Shaping a minibinder for a SAM-dependent methyltransferase

The binder covered a mostly helical surface of a SAM-dependent methyltransferase from Bacillota, where tryptophan, isoleucine and methionine side chains lay among lysines and polar loops. All structures and binding effects here are computed estimates, presumably reasonable but never measured.

Target sequence: MISVSKRLQAIVDWIDGTILADIGCDHAYVAIEAIRQKKVLKAYACDIAQGPLNNAKKTIEELGLQDKIECVLMDGISGLSSEVDFVVIAGMGSKTIEMILDNGDCTNRTFLLMPHKDEDSLRKYCMDHHLRIEKERMIHDGNHYYPLMKVSHDLKSTQSLNQTEIFYGKNMQKDQVFYDFMEKEQKKWSMIYQQMPEDKSDLTLQRLKAIQSLSKN

Starting binder: MSSFIEDLLKELSYYFGIDYKDLSDEIDAILRKHGAFNKDDDDITDATHLRVFKDLFDLFQSKQ

The 64-residue binder made contact mainly through its first and third helices, around the target's Trp189, Met191, Ile192 and Met196. The starting design was the first running best.

Swapped into the running best, asparagine in place of Lys10 and glutamate in place of Phe53 greatly impaired predicted binding. In the first helix, Lys10 had formed a salt bridge with target Asp118; in the third, Phe53 had rested on target Gln195 and Met196. No reliable pose emerged, but losing an ion pair or putting charge against methionine could each have been costly.

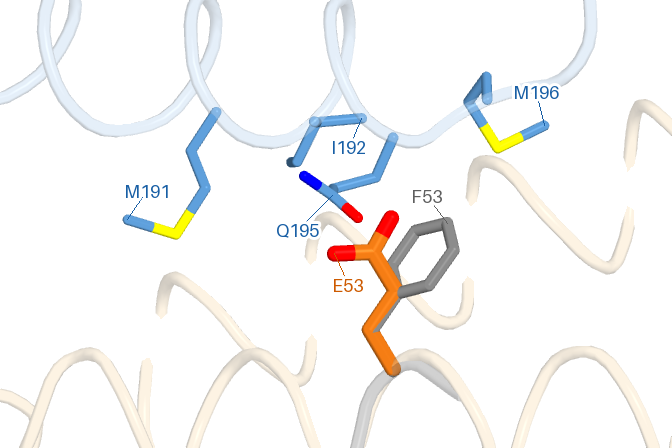
Glutamate (orange) in place of Phe53 (gray), overlaid on the earlier pose, with target Gln195 and Met196 in blue. These views use one predicted model apiece and draw its polar contacts as dashes; the description keeps to bonds found in a majority of the models.

Introduced into the binder, tryptophan in place of Asp7 gave a far lower computed affinity. This first-helix aspartate had paired with target Lys188 and leaned on Trp189. The variant could not be placed with confidence; perhaps the large ring did not fit.

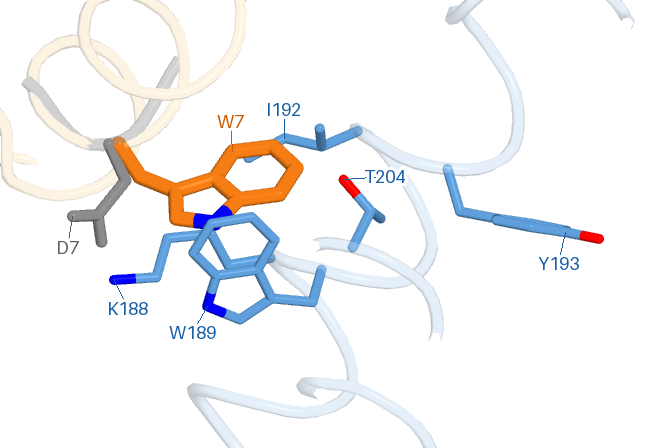
Tryptophan in place of Asp7, near target Lys188 and Trp189.

With tyrosine in place of both Phe4 and Asp7, glutamine in place of Asp42 and tryptophan in place of Leu50, predicted recognition was far poorer. Phe4 and Leu50 had both touched target Met191, while Asp42, in a loop, had paired with target Lys184. The new pose was uncertain, and no single change could be blamed.

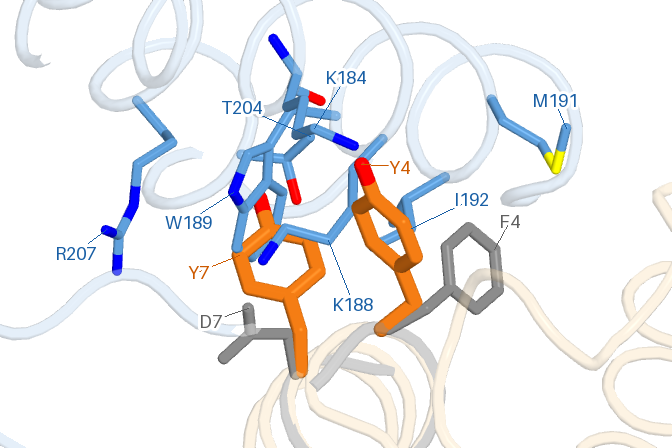
Tyrosines in place of Phe4 and Asp7, near target Lys188, Trp189 and Met191.

A variant with isoleucine in place of Glu6, lysine in place of Glu11, arginine in place of Tyr14 and glutamate in place of Asp40 was predicted to bind far more loosely. It had no dependable pose. Glu11 had hydrogen-bonded to target Ser201 and Thr204, making its charge reversal one suspect on this lysine-rich surface.

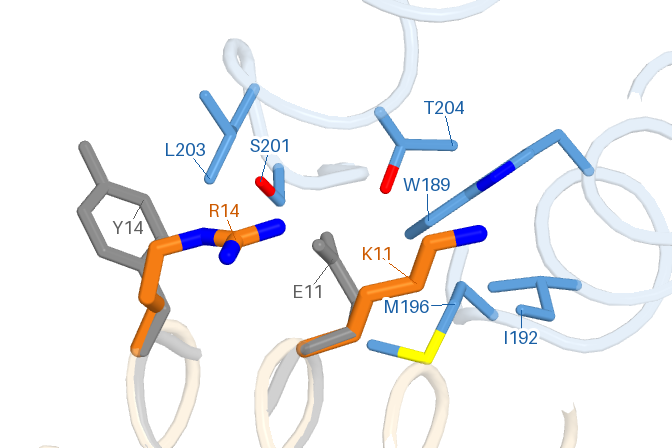
Lysine in place of Glu11 and arginine in place of Tyr14, near target Ser201 and Thr204.

On its own, tyrosine in place of Asp7 severely weakened modelled binding. Its contacts were unresolved, but the result again suggested that an aromatic ring was unwelcome there.

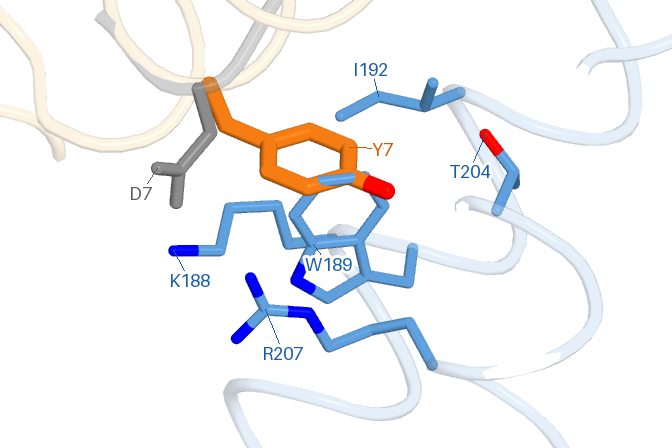
Tyrosine in place of Asp7, near target Lys188 and Trp189.

Isoleucine in place of Phe4, with arginine in place of Asp7, gave a much lower expected affinity. The pose was unreliable. Arginine may have repelled target Lys188, or isoleucine may have covered Met191 and Ile192 less well than the ring had.

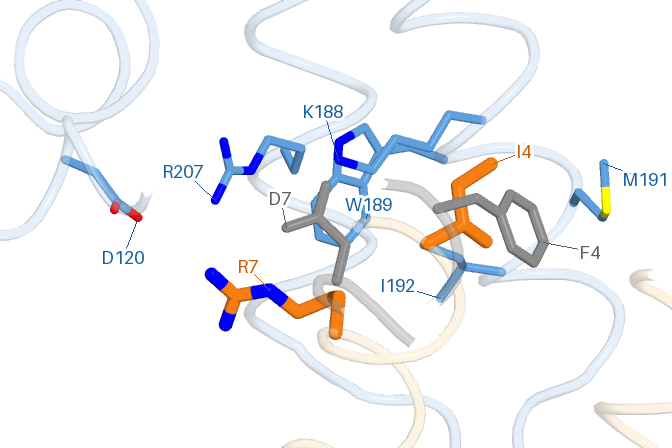
Isoleucine in place of Phe4 and arginine in place of Asp7, near target Lys188 and Met191.

With arginine in place of Glu6, glutamate in place of Leu8, leucine in place of Tyr14 and methionine in place of Leu50, computed recognition was poorer. Arg6 traded one like-charged target neighbour, Asp118, for another, Lys117. Glu8 pressed a charge against the target's nonpolar Ile192, Leu14 and Met50 only grazed the surface, and Leu12 lost target Met196. Any of these could have mattered.

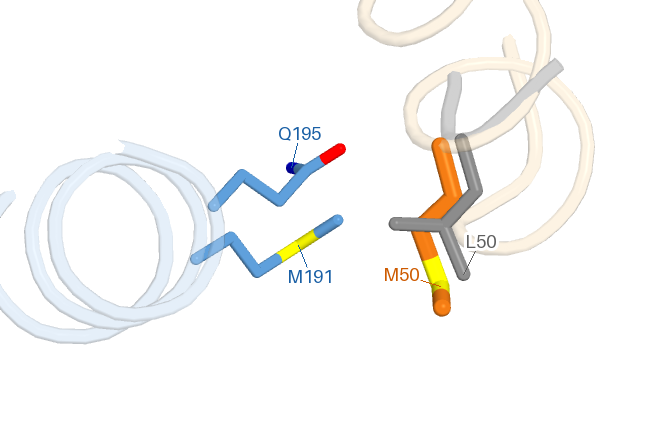
Methionine in place of Leu50, near target Met191 and Gln195.

With leucine in place of both Asp7 and Phe53, the binder was expected to hold far more loosely. No trustworthy pose explained this, though the changes removed both a salt bridge and an aromatic contact.

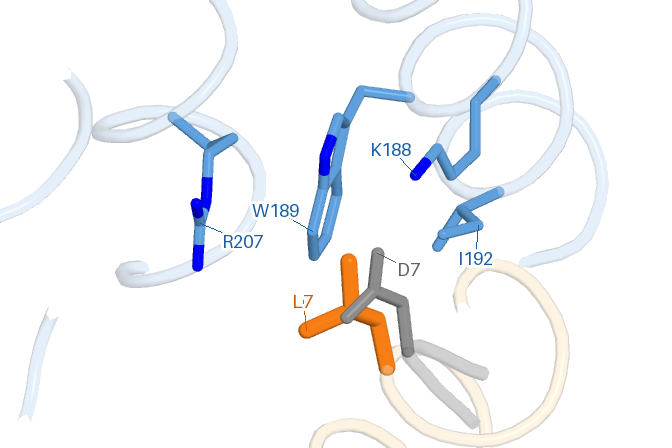
Leucine in place of Asp7, near target Lys188 and Trp189.

Swapped in together, tyrosine in place of Phe16 and leucine in place of Phe57 greatly boosted predicted binding. Phe16, in the first helix, had made no lasting contact, whereas Tyr16 lay against target Lys200; its more polar ring plausibly suited a lysine. Leu57 kept the third helix's contact with target Pro197. Binder Leu8, Glu11 and Tyr14 also settled onto target Ile192, Trp189 and Leu203, respectively, although Glu11 and Tyr14 gave up contacts with Ser201. Both changes were carried forward.

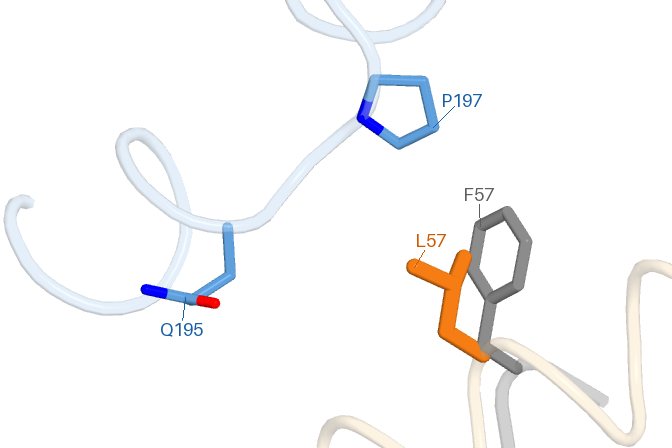
Leucine in place of Phe57, near target Gln195 and Pro197.

Introduced into this new running best, glutamate in place of Asp40 left computed affinity about the same and was not kept. The loop aspartate had hydrogen-bonded to target Asn143, while glutamate merely brushed Asn143 and His144, so that bond seemed dispensable.

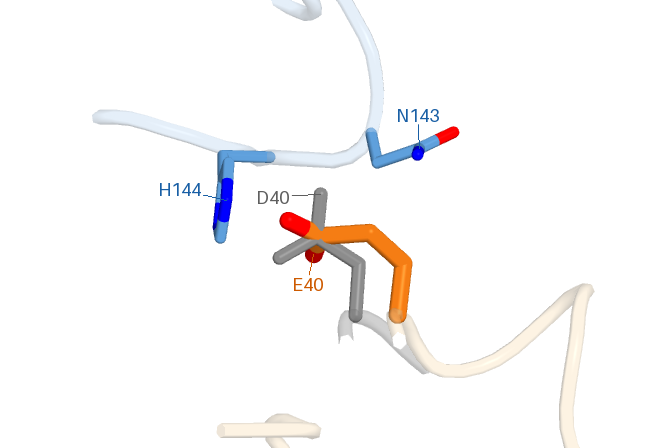
Glutamate in place of Asp40, near target Asn143 and His144.

With phenylalanine in place of both Tyr16 and His49, modelled recognition was far poorer. Position 49 skimmed target Met191 either way, but position 16 lost its hold on Lys200, and Tyr14 left target Leu203. This pointed to the value of Tyr16 without isolating it.

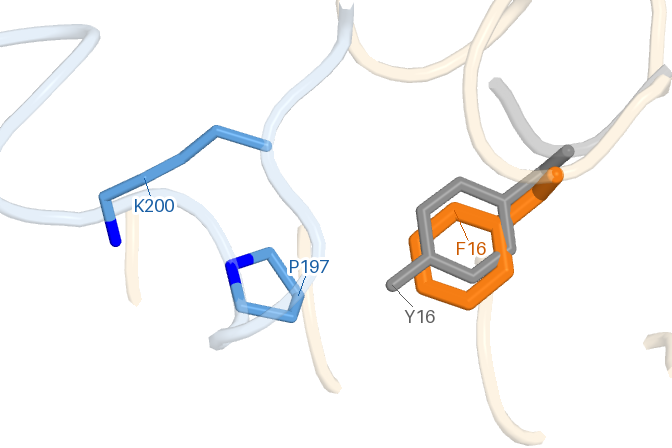
Phenylalanine in place of Tyr16, near target Pro197 and Lys200.

A variant with asparagine in place of Asp7 and phenylalanine in place of Tyr15 was predicted to bind much like the running best, which stayed. Asn7 still touched target Trp189 but lacked the salt bridge. Phe15 kept the tyrosine's packing without its hydrogen bonds to target Asp202, Leu203 and Thr204. Small size and polarity may thus have mattered more than charge at position 7, although a new bridge from Lys10 to target Asp120 could have compensated.

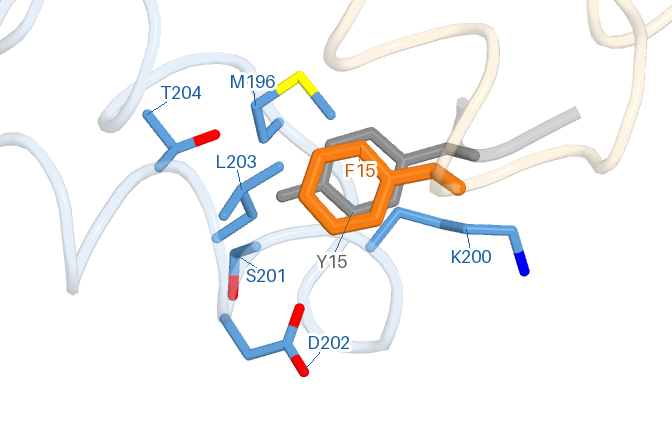
Phenylalanine in place of Tyr15, near target Met196, Lys200 and Leu203.

Arginine in place of Tyr15 impaired predicted binding. It still lay along target Met196, Lys200 and Ser201 and made hydrogen bonds, but lost contact with Asp202 and Leu203. Positive charge beside Lys200 was a possible penalty.

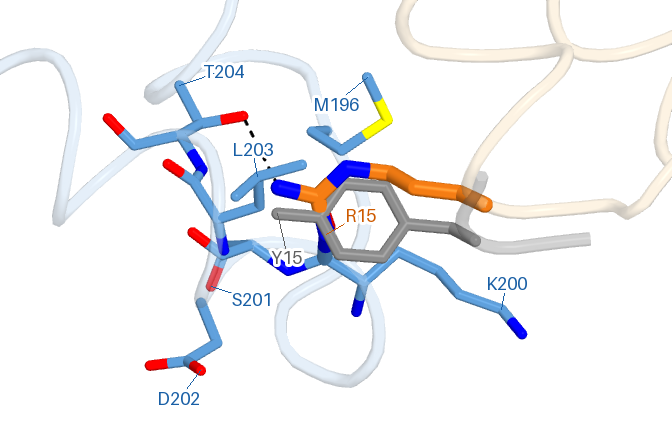
Arginine in place of Tyr15, near target Lys200, Ser201 and Thr204.

Isoleucine in place of Leu12 gave a lower modelled affinity. The first-helix leucine had sat snugly against target Met196, which isoleucine scarcely reached. Since the two are isomers, the position of the branch probably mattered.

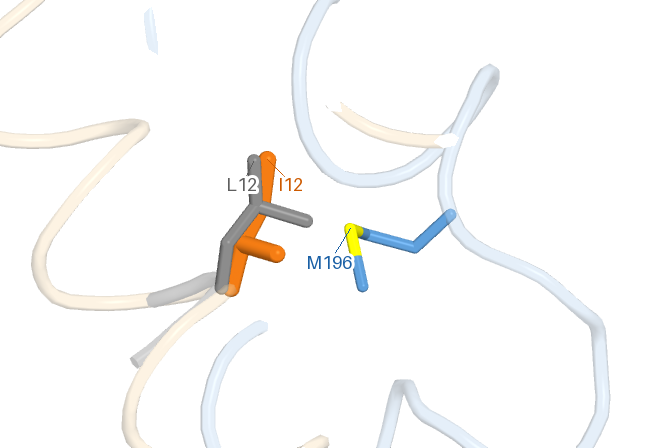
Isoleucine in place of Leu12, near target Met196.

With methionine in place of Leu50 alone, predicted recognition about equalled that of the running best, and leucine stayed. Both nonpolar side chains rested on target Met191 and Gln195, apparently serving equally well.

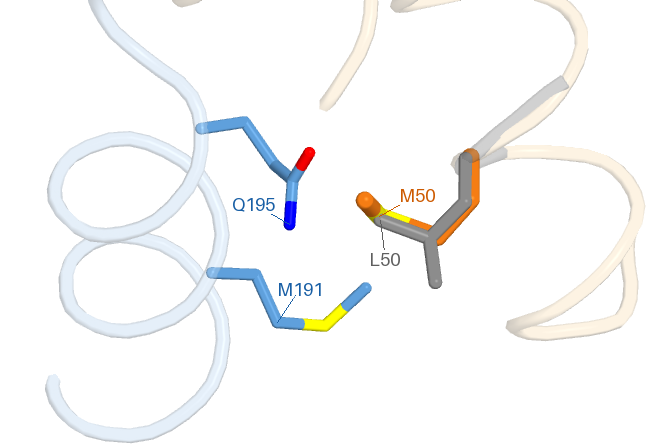
Methionine in place of Leu50, near target Met191 and Gln195.

With tyrosine in place of Phe4, the binder was predicted to bind more tightly, and the change was kept. The ring retained target Lys188 and Met191 but left Ile192. Binder His49 and Phe53 closed onto Met191, and Tyr15 gained a hydrogen bond to target Asp202, while Asp42 lost its salt bridge. The benefit may have come from this wider resettling.

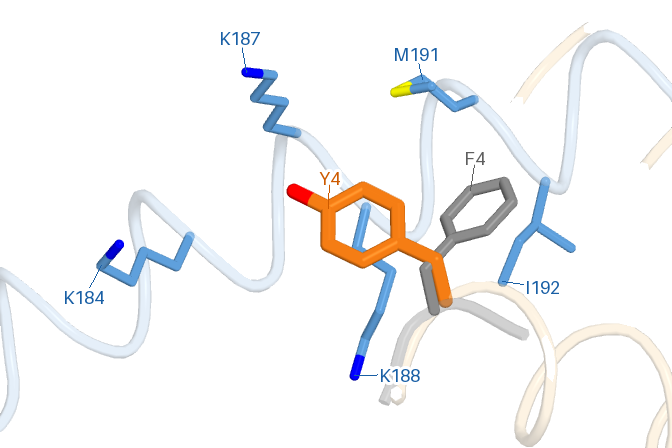
Tyrosine in place of Phe4, near target Lys188, Met191 and Ile192.

Swapped into that design, tyrosine in place of Leu8, alanine in place of Tyr15, histidine in place of Lys21 and valine in place of Ile27 boosted computed binding, and all four were kept. Leu8 had touched only target Ile192; Tyr8 also reached Gln195 and Met196 and hydrogen-bonded to the Gln195 backbone. Ala15 retained only target Lys200, while Glu11 gained contacts with Met196 and the Thr204 backbone. Positions 21 and 27, in the second helix, stayed off the interface. Tyr8 offered a plausible explanation but was never tested alone.

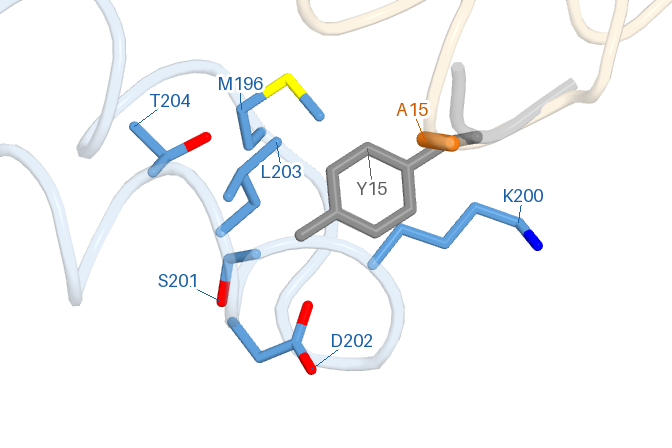
Alanine in place of Tyr15, near target Met196, Lys200 and Ser201.

Glutamate in place of Asp42 left expected affinity essentially unchanged and was not kept. The longer side chain rested on target Asn143, which aspartate had only brushed, but the added contact brought no evident benefit.

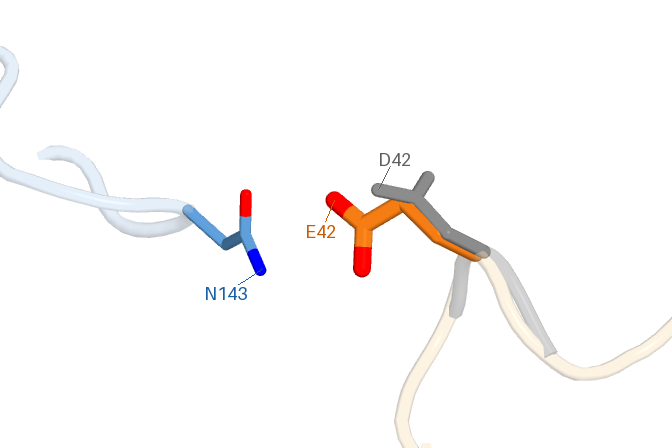
Glutamate in place of Asp42, near target Asn143.

The best design overall carried Tyr4, Tyr8, Ala15, Tyr16, His21, Val27 and Leu57. Its interface was modelled with confidence, and its predicted binding was far better than at the start.

Final binder: MSSYIEDYLKELSYAYGIDYHDLSDEVDAILRKHGAFNKDDDDITDATHLRVFKDLLDLFQSKQ

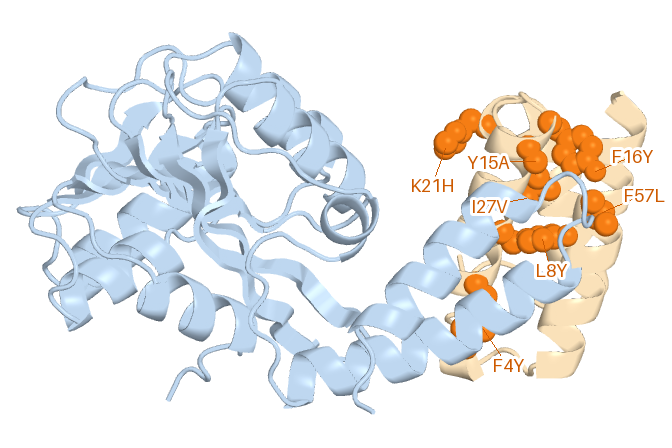
The final complex, with the target pale blue, the binder pale orange and the changed side chains as orange spheres.

The predictions favored two helices covering the target's nonpolar patch, with polar partners around it. In the first helix, that meant Tyr4 against target Lys188 and Met191, and Leu12 against Met196. Tyr8 across Ile192 and Gln195, and Tyr16 on Lys200, were favored too, though each arrived with other changes. The third helix supplied hydrophobic side chains: leucine or methionine at 50, phenylalanine at 53 and leucine at 57. Position 7 suited a small polar residue, and the best design retained Lys10, Glu11 and Asp46 opposite target Asp118, Thr204 and Lys187. Position 15 did not always need a ring, and lengthening the loop acids gained nothing. The predictions argued against aromatics at 7, isoleucine at 12 and arginine at 15, and, less certainly, against new charges facing the nonpolar patch.